# Substitutions in a minibinder against a DUF4440 domain-containing protein

The target was a DUF4440 domain-containing protein from Gammaproteobacteria.

Target sequence: MLEQAVYRIGANVQSNLQHAEQLLVLLQSAINQRNWSLFSSCFSEDAVLVNLFGQRLTGPAQLIDYQQQLIDRHQDRVWIYQLLHLQQLDLDTFLINAEQQWYQRGRQHKVGLSCTPLYVAKRQGEKWQICAGNML

Starting binder sequence: MARSRRSRRSRTLTAKSVRISLRFAKRVLRIAKKEKGGKKVSDKEFIKKAREYYEKNKDEVADLEIDTEEELEDFLDFLANMALFLQK

Backbone model:
Amino acid sequence: MLEQAVYRIGANVQSNLQHAEQLLVLLQSAINQRNWSLFSSCFSEDAVLVNLFGQRLTGPAQLIDYQQQLIDRHQDRVWIYQLLHLQQLDLDTFLINAEQQWYQRGRQHKVGLSCTPLYVAKRQGEKWQICAGNML
Amino acid sequence: MARSRRSRRSRTLTAKSVRISLRFAKRVLRIAKKEKGGKKVSDKEFIKKAREYYEKNKDEVADLEIDTEEELEDFLDFLANMALFLQK
């Protein structure tokens, strides 16, 4: 996944690109492994995200509850993130546009629905965490 | 050949497609709950009712351009996700 994203046109191979791609890989892995500790680490404590239905989710606990309910219905899904665009807003802040897709485990075809979330990520020490976004 | 033209298009969710889907899911859920006397509707019951309603009311979601059985299954699954959160 990261290798293919690095080969995509428009991707910049500097360290900011590597950090943004790593964050998406961690998030993807957390979802696919149902690793809620890892999932929580991808978000700041005060993160605010708006879900597909326009509801505001605040903090990792609400985000975990939301994400867990979605994947509990379909334990056969594999979730995939791909980086579409990265803009550094300042030294400590990324704007990340990603494509989120899924497919059934054991099949290589996507289900046919996707969204293109927009995330704001801020640097916290040596880590980057999502602090705001729209999941649609 | 119409299917091949659409196989290249991403089925990306948009504000419009989500709005259409949410309205559709609310209607199905209302009908299903009425049939159960207001009780919570299971995932299986919702999907069954949603498919039945879709077959009779395709025009309500014509803009979603659901062309294949696989696409219909994806749509019904998405509606079931919506019903999950609508019944919380």

All structures and binding changes came from a model's predictions for each variant, and none was measured.

## The N-terminal loop and helix 4

Round 1 applied Thr12Asn + Ala15Val to the starting design, the first reference. Binder Thr12, in the N-terminal loop, had hydrogen-bonded to target Ser114, and Ala15 in helix 1 had grazed target Leu136. Predicted binding was weaker, and the pair was dropped. The binder could not be placed reliably, so neither substitution could be singled out.

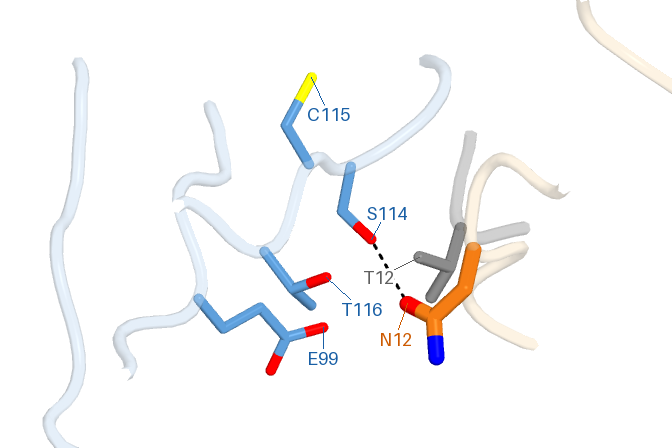
Thr12Asn, with the old side chain in gray, the new one in orange, and target Glu99, Ser114, Cys115 and Thr116 in blue. Throughout, dashed lines are the polar contacts of just the one model drawn; some don't hold up in repeat predictions, and the text doesn't count them.

Round 2 tried Asp77Tyr in helix 4, where the aspartate had formed salt bridges with target Arg73 and Arg77 and rested against His74. The variant came out behind in the prediction. Its pose was uncertain, but losing a negative charge beside two arginines was a likely cause.

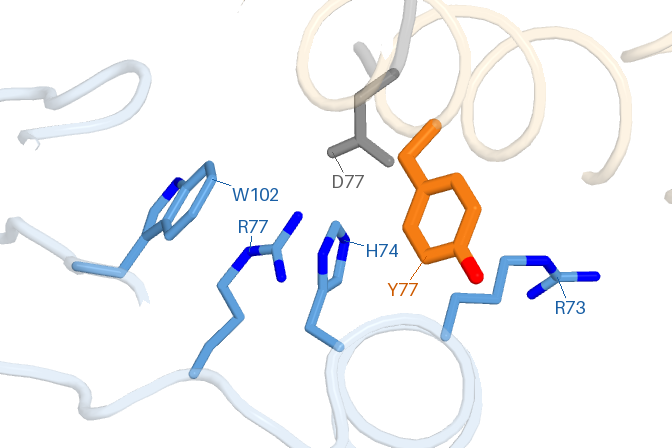
Asp77Tyr beside target Arg73, His74, Arg77 and Trp102.

Round 3 combined Thr12Arg + Ala15Ser + Leu84Ile. The threonine had bonded to target Ser114, the alanine had brushed target Leu136, and the leucine had lain against target Gln69 and Arg73. Predicted binding was stronger, and this became the reference. Arg12 and Ser15 met the target only lightly, Ile84 kept the Arg73 contact, and binder Ser10 gained a hydrogen bond to target Gln101. The loop may have settled better, though no substitution was isolated.

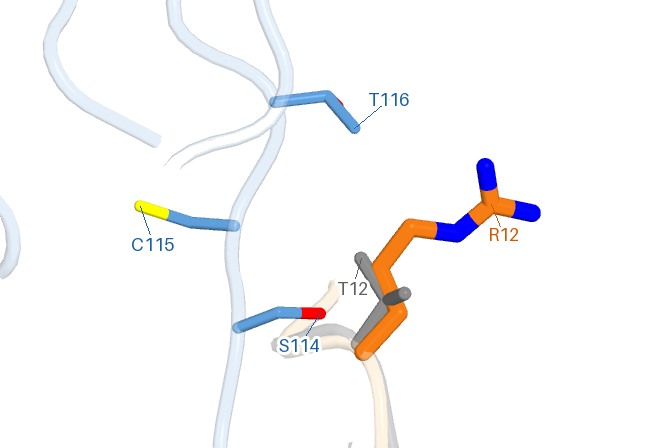
Thr12Arg near target Ser114, Cys115 and Thr116.

In round 4, Arg9Gln replaced a loop residue that had skimmed target Val111 and Gly112. Predicted binding was essentially unchanged, and the reference stayed. Gln9 found no lasting partner and binder Ser10 lost its bond to target Gln101, suggesting that neither the arginine nor that bond was essential.

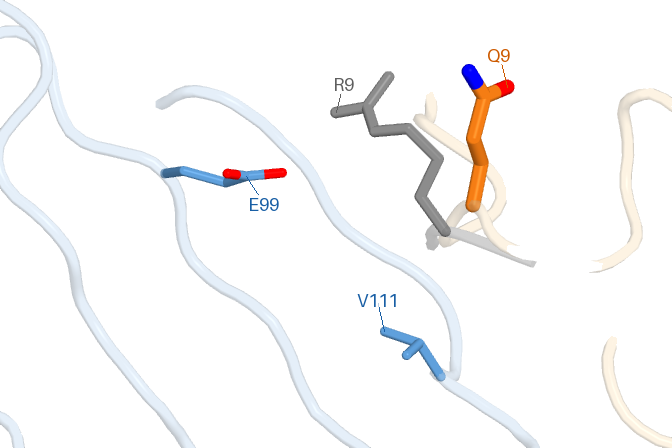
Arg9Gln with target Glu99 and Val111.

Round 5 introduced Arg11Ile + Arg12Gln + Phe85Tyr. Binder Arg11 had made backbone hydrogen bonds with target Gly112 and Ser114, Arg12 had grazed target Ser114 and Thr116, and Phe85 had nestled among target Phe53, Tyr66, Gln69 and Leu70. The set was computed to be strongly unfavorable, with no dependable pose. An added hydroxyl may have suited that largely nonpolar patch poorly, but the loop substitutions could also have been responsible.

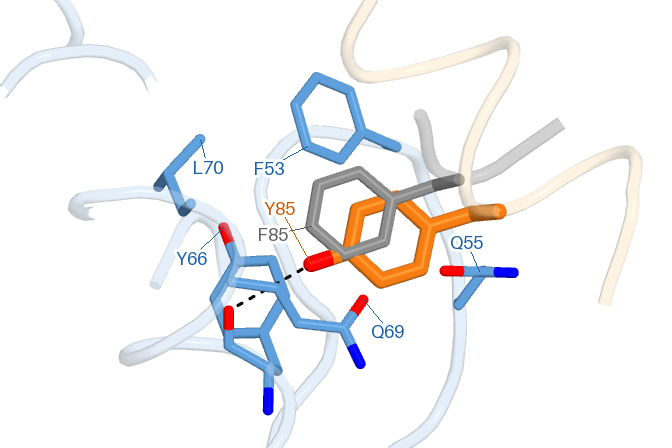
Phe85Tyr among target Phe53, Gln55, Tyr66, Gln69 and Leu70.

Round 6 tested Phe78Met, removing a helix 4 ring that had pressed against target Phe53 and Leu113. It came out level in the prediction and was not kept. Met78 retained only the Leu113 contact, so a flexible hydrophobic side chain appeared sufficient there.

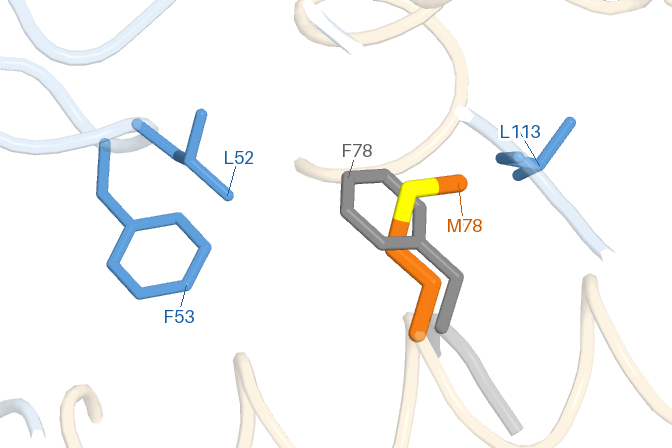
Phe78Met beside target Leu52, Phe53 and Leu113.

## Around target Ser114, Leu136 and Arg73

Round 7 made Leu13Gln + Val18Ile + Asp74Glu. Binder Leu13 had touched target Trp102 and Leu113, Val18 had leaned on target Leu136, and Asp74 had lain against target Gly112 and Leu113. Predicted binding was weaker. Gln13 preserved a backbone bond to target Ser114 but left Trp102, Ile18 lost Leu136, and Glu74 kept only Gly112. Hydrogen bonds elsewhere also disappeared, so small losses may have added up.

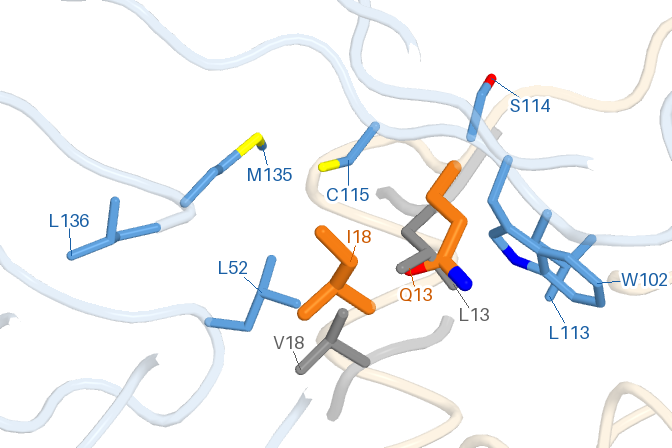
Leu13Gln and Val18Ile with target Leu52, Trp102, Leu113, Ser114, Met135 and Leu136.

Round 8 changed only the valine that had rested on target Leu136, with Val18Glu. This was computed to be unfavorable. No reliable pose emerged, but a carboxylate would probably have been costly to strip of water beside a leucine.

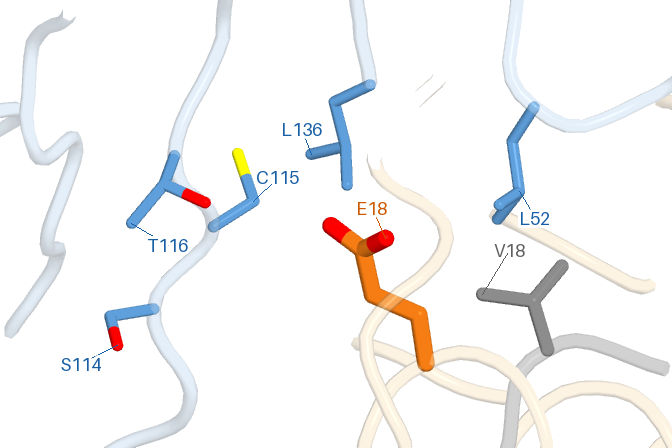
Val18Glu near target Leu52, Cys115 and Leu136.

Round 9 tried Arg12Tyr, where the arginine had made glancing contact with target Ser114 and Thr116. Predicted binding held steady, and Arg12 stayed. Tyr12 hydrogen-bonded to target Glu99 and lay along Ser114, Cys115 and Thr116. Meanwhile the binder lost bonds to target Gln101 and Gly112 and its packing on Leu136, which may have cancelled the local gain.

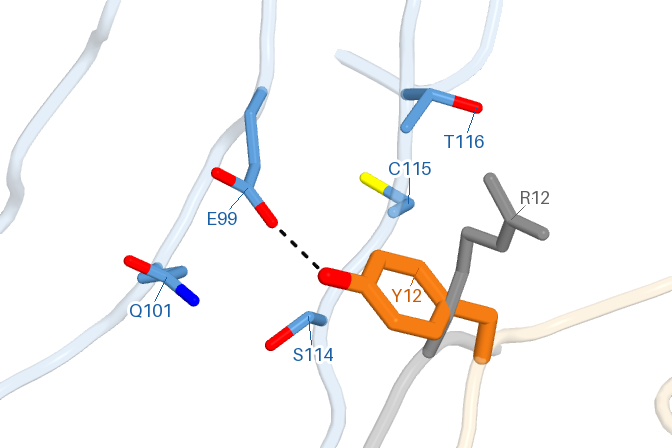
Arg12Tyr with target Glu99, Gln101, Ser114, Cys115 and Thr116.

Round 10 combined Arg9Met + Leu13Trp + Asp77Thr. Binder Arg9 had brushed target Val111 and Gly112, Leu13 had sat against target Trp102 and Leu113, and Asp77 had engaged target Arg73, His74 and Arg77. The variant came out far behind in the prediction and could not be positioned with confidence. Loss of the acid, as in round 2, and crowding by the tryptophan were both plausible causes.

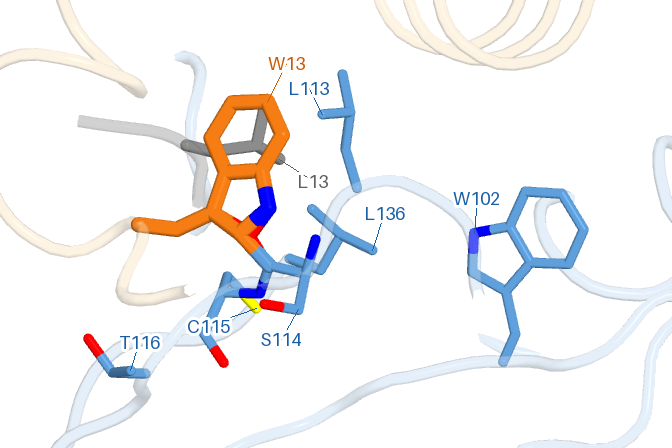
Leu13Trp beside target Trp102, Leu113, Ser114 and Leu136.

Round 11 paired Ser15Ala + Asp43Glu. The serine had just reached target Leu136, while the aspartate, in helix 2, had formed a salt bridge with target Arg73. Predicted binding was weaker, and the pose was doubtful. Since the charge was conserved, the salt bridge may have depended on side-chain length, although losing the serine could also have mattered.

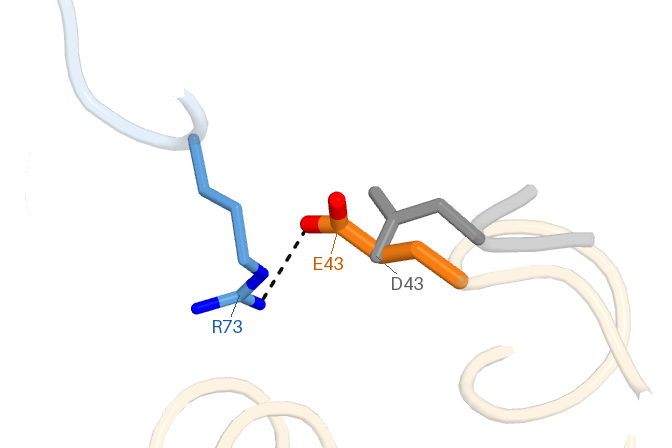
Asp43Glu next to target Arg73.

In round 12, Leu13Ala trimmed the side chain that had contacted target Trp102 and Leu113. The substitution was computed to be neutral and was not carried forward. Ala13 kept the backbone bond to target Ser114, and binder Val18 and Phe78 picked up target Leu52 as some other contacts lapsed. The backbone seemed to matter more here than the leucine's bulk.

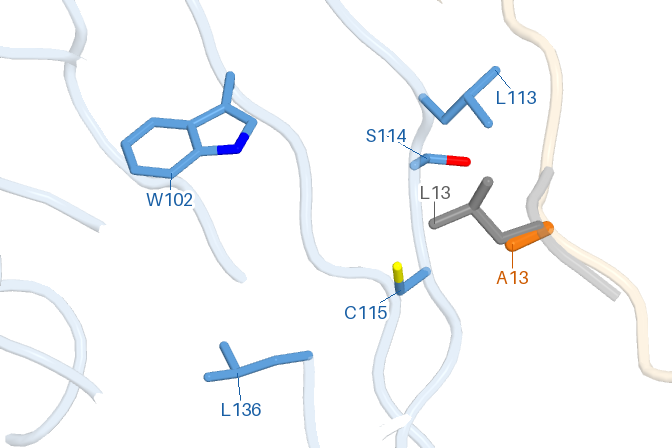
Leu13Ala with target Trp102, Leu113, Ser114, Cys115 and Leu136.

Round 13 introduced Asp43Tyr + Glu70Trp + Phe78Val. Binder Asp43 had paired with target Arg73, Glu70 had skimmed target Val111, and Phe78 had covered target Phe53 and Leu113. The trio fell behind in the prediction, without a trustworthy pose. Removing a salt bridge, adding a bulky ring or shrinking a hydrophobic contact could each have contributed.

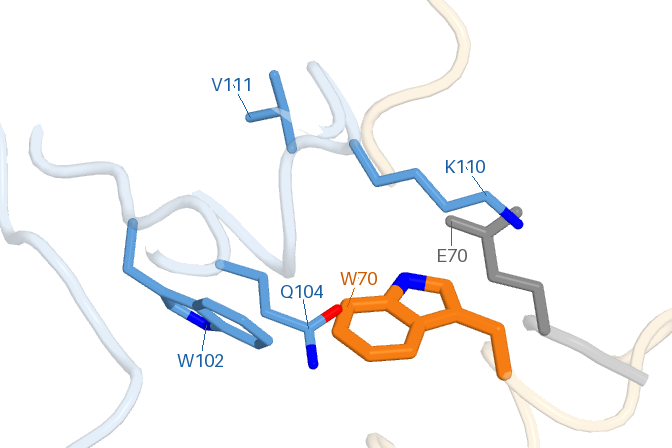
Glu70Trp near target Trp102, Gln104, Lys110 and Val111.

Round 14 tested Ser15Phe at the serine that had grazed target Leu136. Predicted binding was weaker. Phe15 packed against Leu136, but binder Val18 lost that same contact, and the loop lost bonds to target Gln101 and Gly112. The ring apparently gained its place at its neighbors' expense.

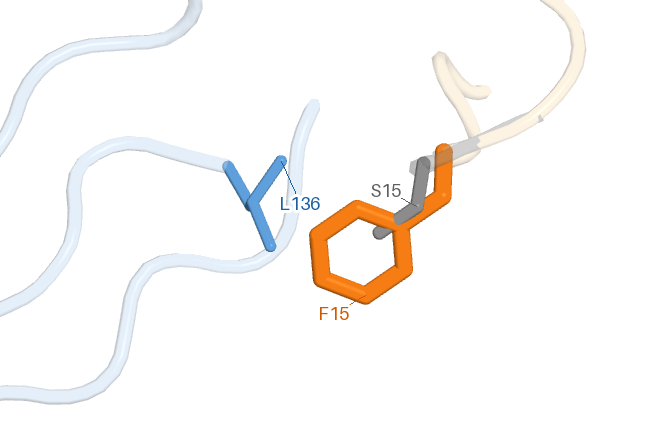
Ser15Phe beside target Leu136.

Round 15 made Arg9Phe + Thr14Arg in the loop. The arginine had lightly touched target Val111 and Gly112, and the threonine target Leu136. The pair came out about even in the prediction, leaving the reference in place. Phe9 settled on target Leu113 and Arg14 had no consistent partner, while lost bonds to target Gln101 and Gly112 perhaps offset the new packing.

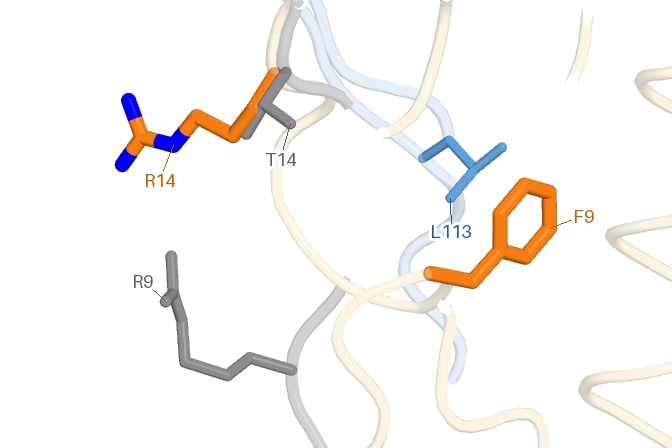
Arg9Phe + Thr14Arg with target Leu113, the old binder overlaid on the new pose.

## Helix 4 near target Arg77, and the interface rim

Round 16 tried Asn81Asp, at a helix 4 residue that had rested on target Leu70. Predicted binding was much stronger, and the variant became the reference. Asp81 kept the Leu70 contact, packed against target Arg73, and formed salt bridges with both Arg73 and Arg77. Because aspartate and asparagine have nearly the same shape, the added charge was the likely reason.

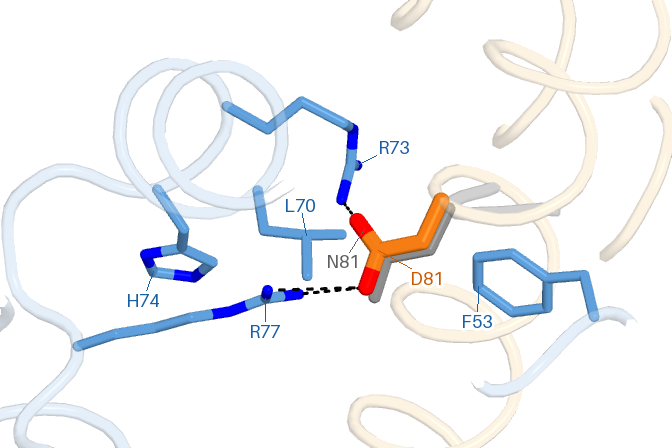
Asn81Asp among target Phe53, Leu70, Arg73, His74 and Arg77.

Round 17 combined Ala62Glu + Asp77Tyr. Binder Ala62, in helix 3, had made no lasting target contact, whereas Asp77 had bridged target Arg73 and Arg77. The pair came out ahead in the prediction and was adopted as the reference. Glu62 also lacked a steady partner, Tyr77 lay against target His74 and Gln104, and binder Glu70 gained contacts with target Arg107. Unlike in round 2, Asp81 was present to supply the charge, which may have freed position 77 for packing. Still, the background differed in other ways too, and a contribution from Glu62 could not be excluded.

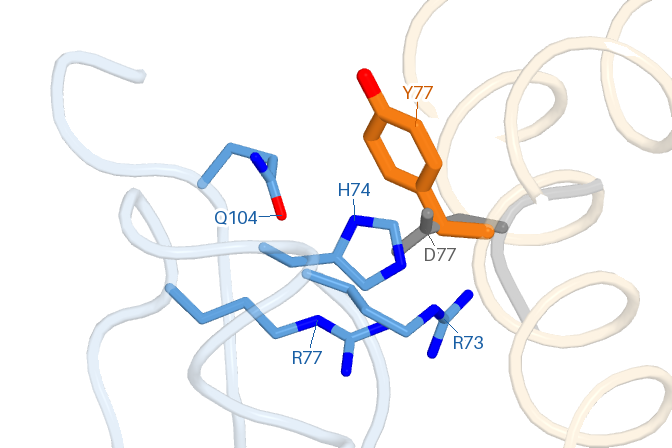
Asp77Tyr with target Arg73, His74, Arg77 and Gln104.

Round 18 applied Leu13Val + Phe78Tyr + Asp81Asn. Binder Leu13 had touched target Trp102, Phe78 had met target Phe53 and Leu113, and Asp81 had engaged target Leu70, His74 and Arg77. The set was computed to be highly unfavorable and gave no credible pose. Having no acid at either 77 or 81 was a likely cause, consistent with rounds 2 and 10, though the other substitutions may have contributed.

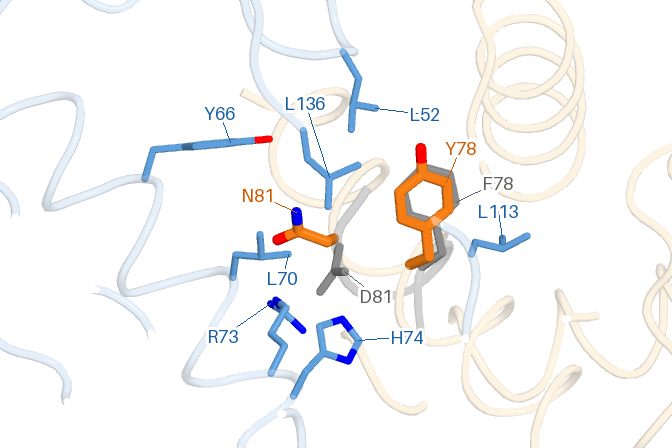
Asp81Asn and Phe78Tyr near target Leu52, Leu70, Arg73, His74 and Leu113.

Round 19 paired Arg8Tyr + Ser15Ile. The arginine had leaned on target His109, and the serine had brushed target Leu136. Predicted binding was much weaker. Neither new side chain held a target contact, and binder Val18 lost Leu136, although helix 4 gained some packing. Bulk at position 15 may again have displaced Val18, but the contacts did not explain so large a drop.

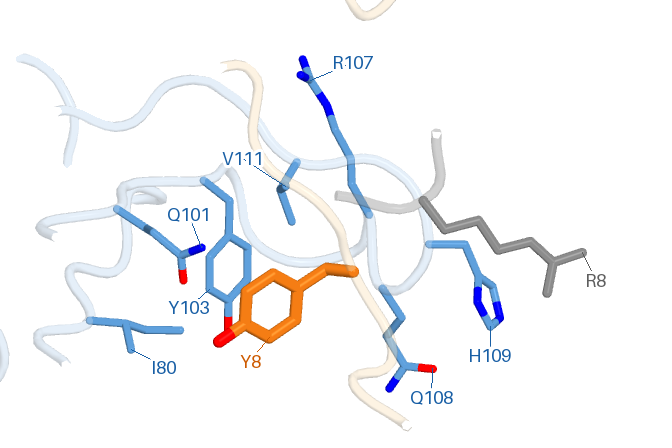
Arg8Tyr with target Tyr103, Arg107, His109 and Val111, the old binder overlaid on the new pose.

## The whole interface

The best design was that of round 17, carrying Thr12Arg + Ala15Ser + Ala62Glu + Asp77Tyr + Asn81Asp + Leu84Ile. Its interface was modelled confidently, and its predicted binding was much stronger than the starting design's.

Final binder sequence: MARSRRSRRSRRLTSKSVRISLRFAKRVLRIAKKEKGGKKVSDKEFIKKAREYYEKNKDEVEDLEIDTEEELEDFLYFLADMAIFLQK

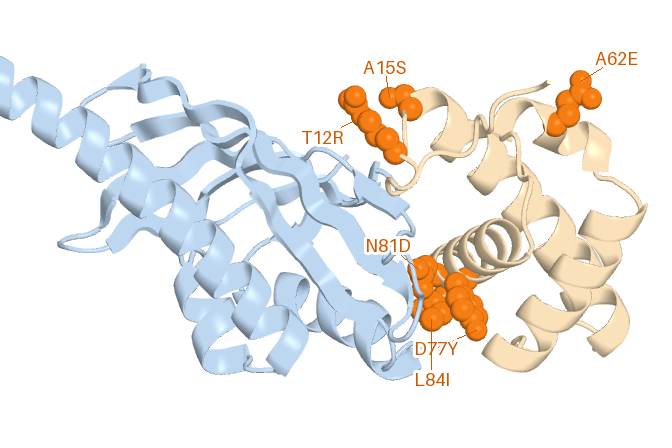
The final complex, with the target in pale blue, the binder in pale orange, and side chains that differ from the start as orange spheres.

Above all, the predictions favored an acid on helix 4 facing target Arg73 and Arg77. Aspartate at binder position 81 gave the only gain traced to a single substitution, and tyrosine at 77 appeared in a favorable variant only alongside it. Other salt bridges in the final model joined binder Asp43 to target Arg73, binder Glu73 and Asp74 to target Arg107, and binder Lys88 to target Asp65, though none was tested alone.

The favored designs also kept hydrophobic side chains at binder positions 78, 82 and 85 around target Phe53, with methionine tolerated at 78, and valine at 18 against target Leu136. The binder's loop held target Gly112 and Ser114 through the backbone of residues 11 and 13, and accepted some side-chain variety at 9, 12 and 13.

The predictions argued against leaving both 77 and 81 uncharged, placing an acid at 18, or putting a bulky residue at 15. Tyrosine at 78 or 85 and replacements of Asp43 were also suspect, but appeared only in combinations. Extra packing from the loop or helix 1 brought no predicted benefit when existing contacts were lost in exchange.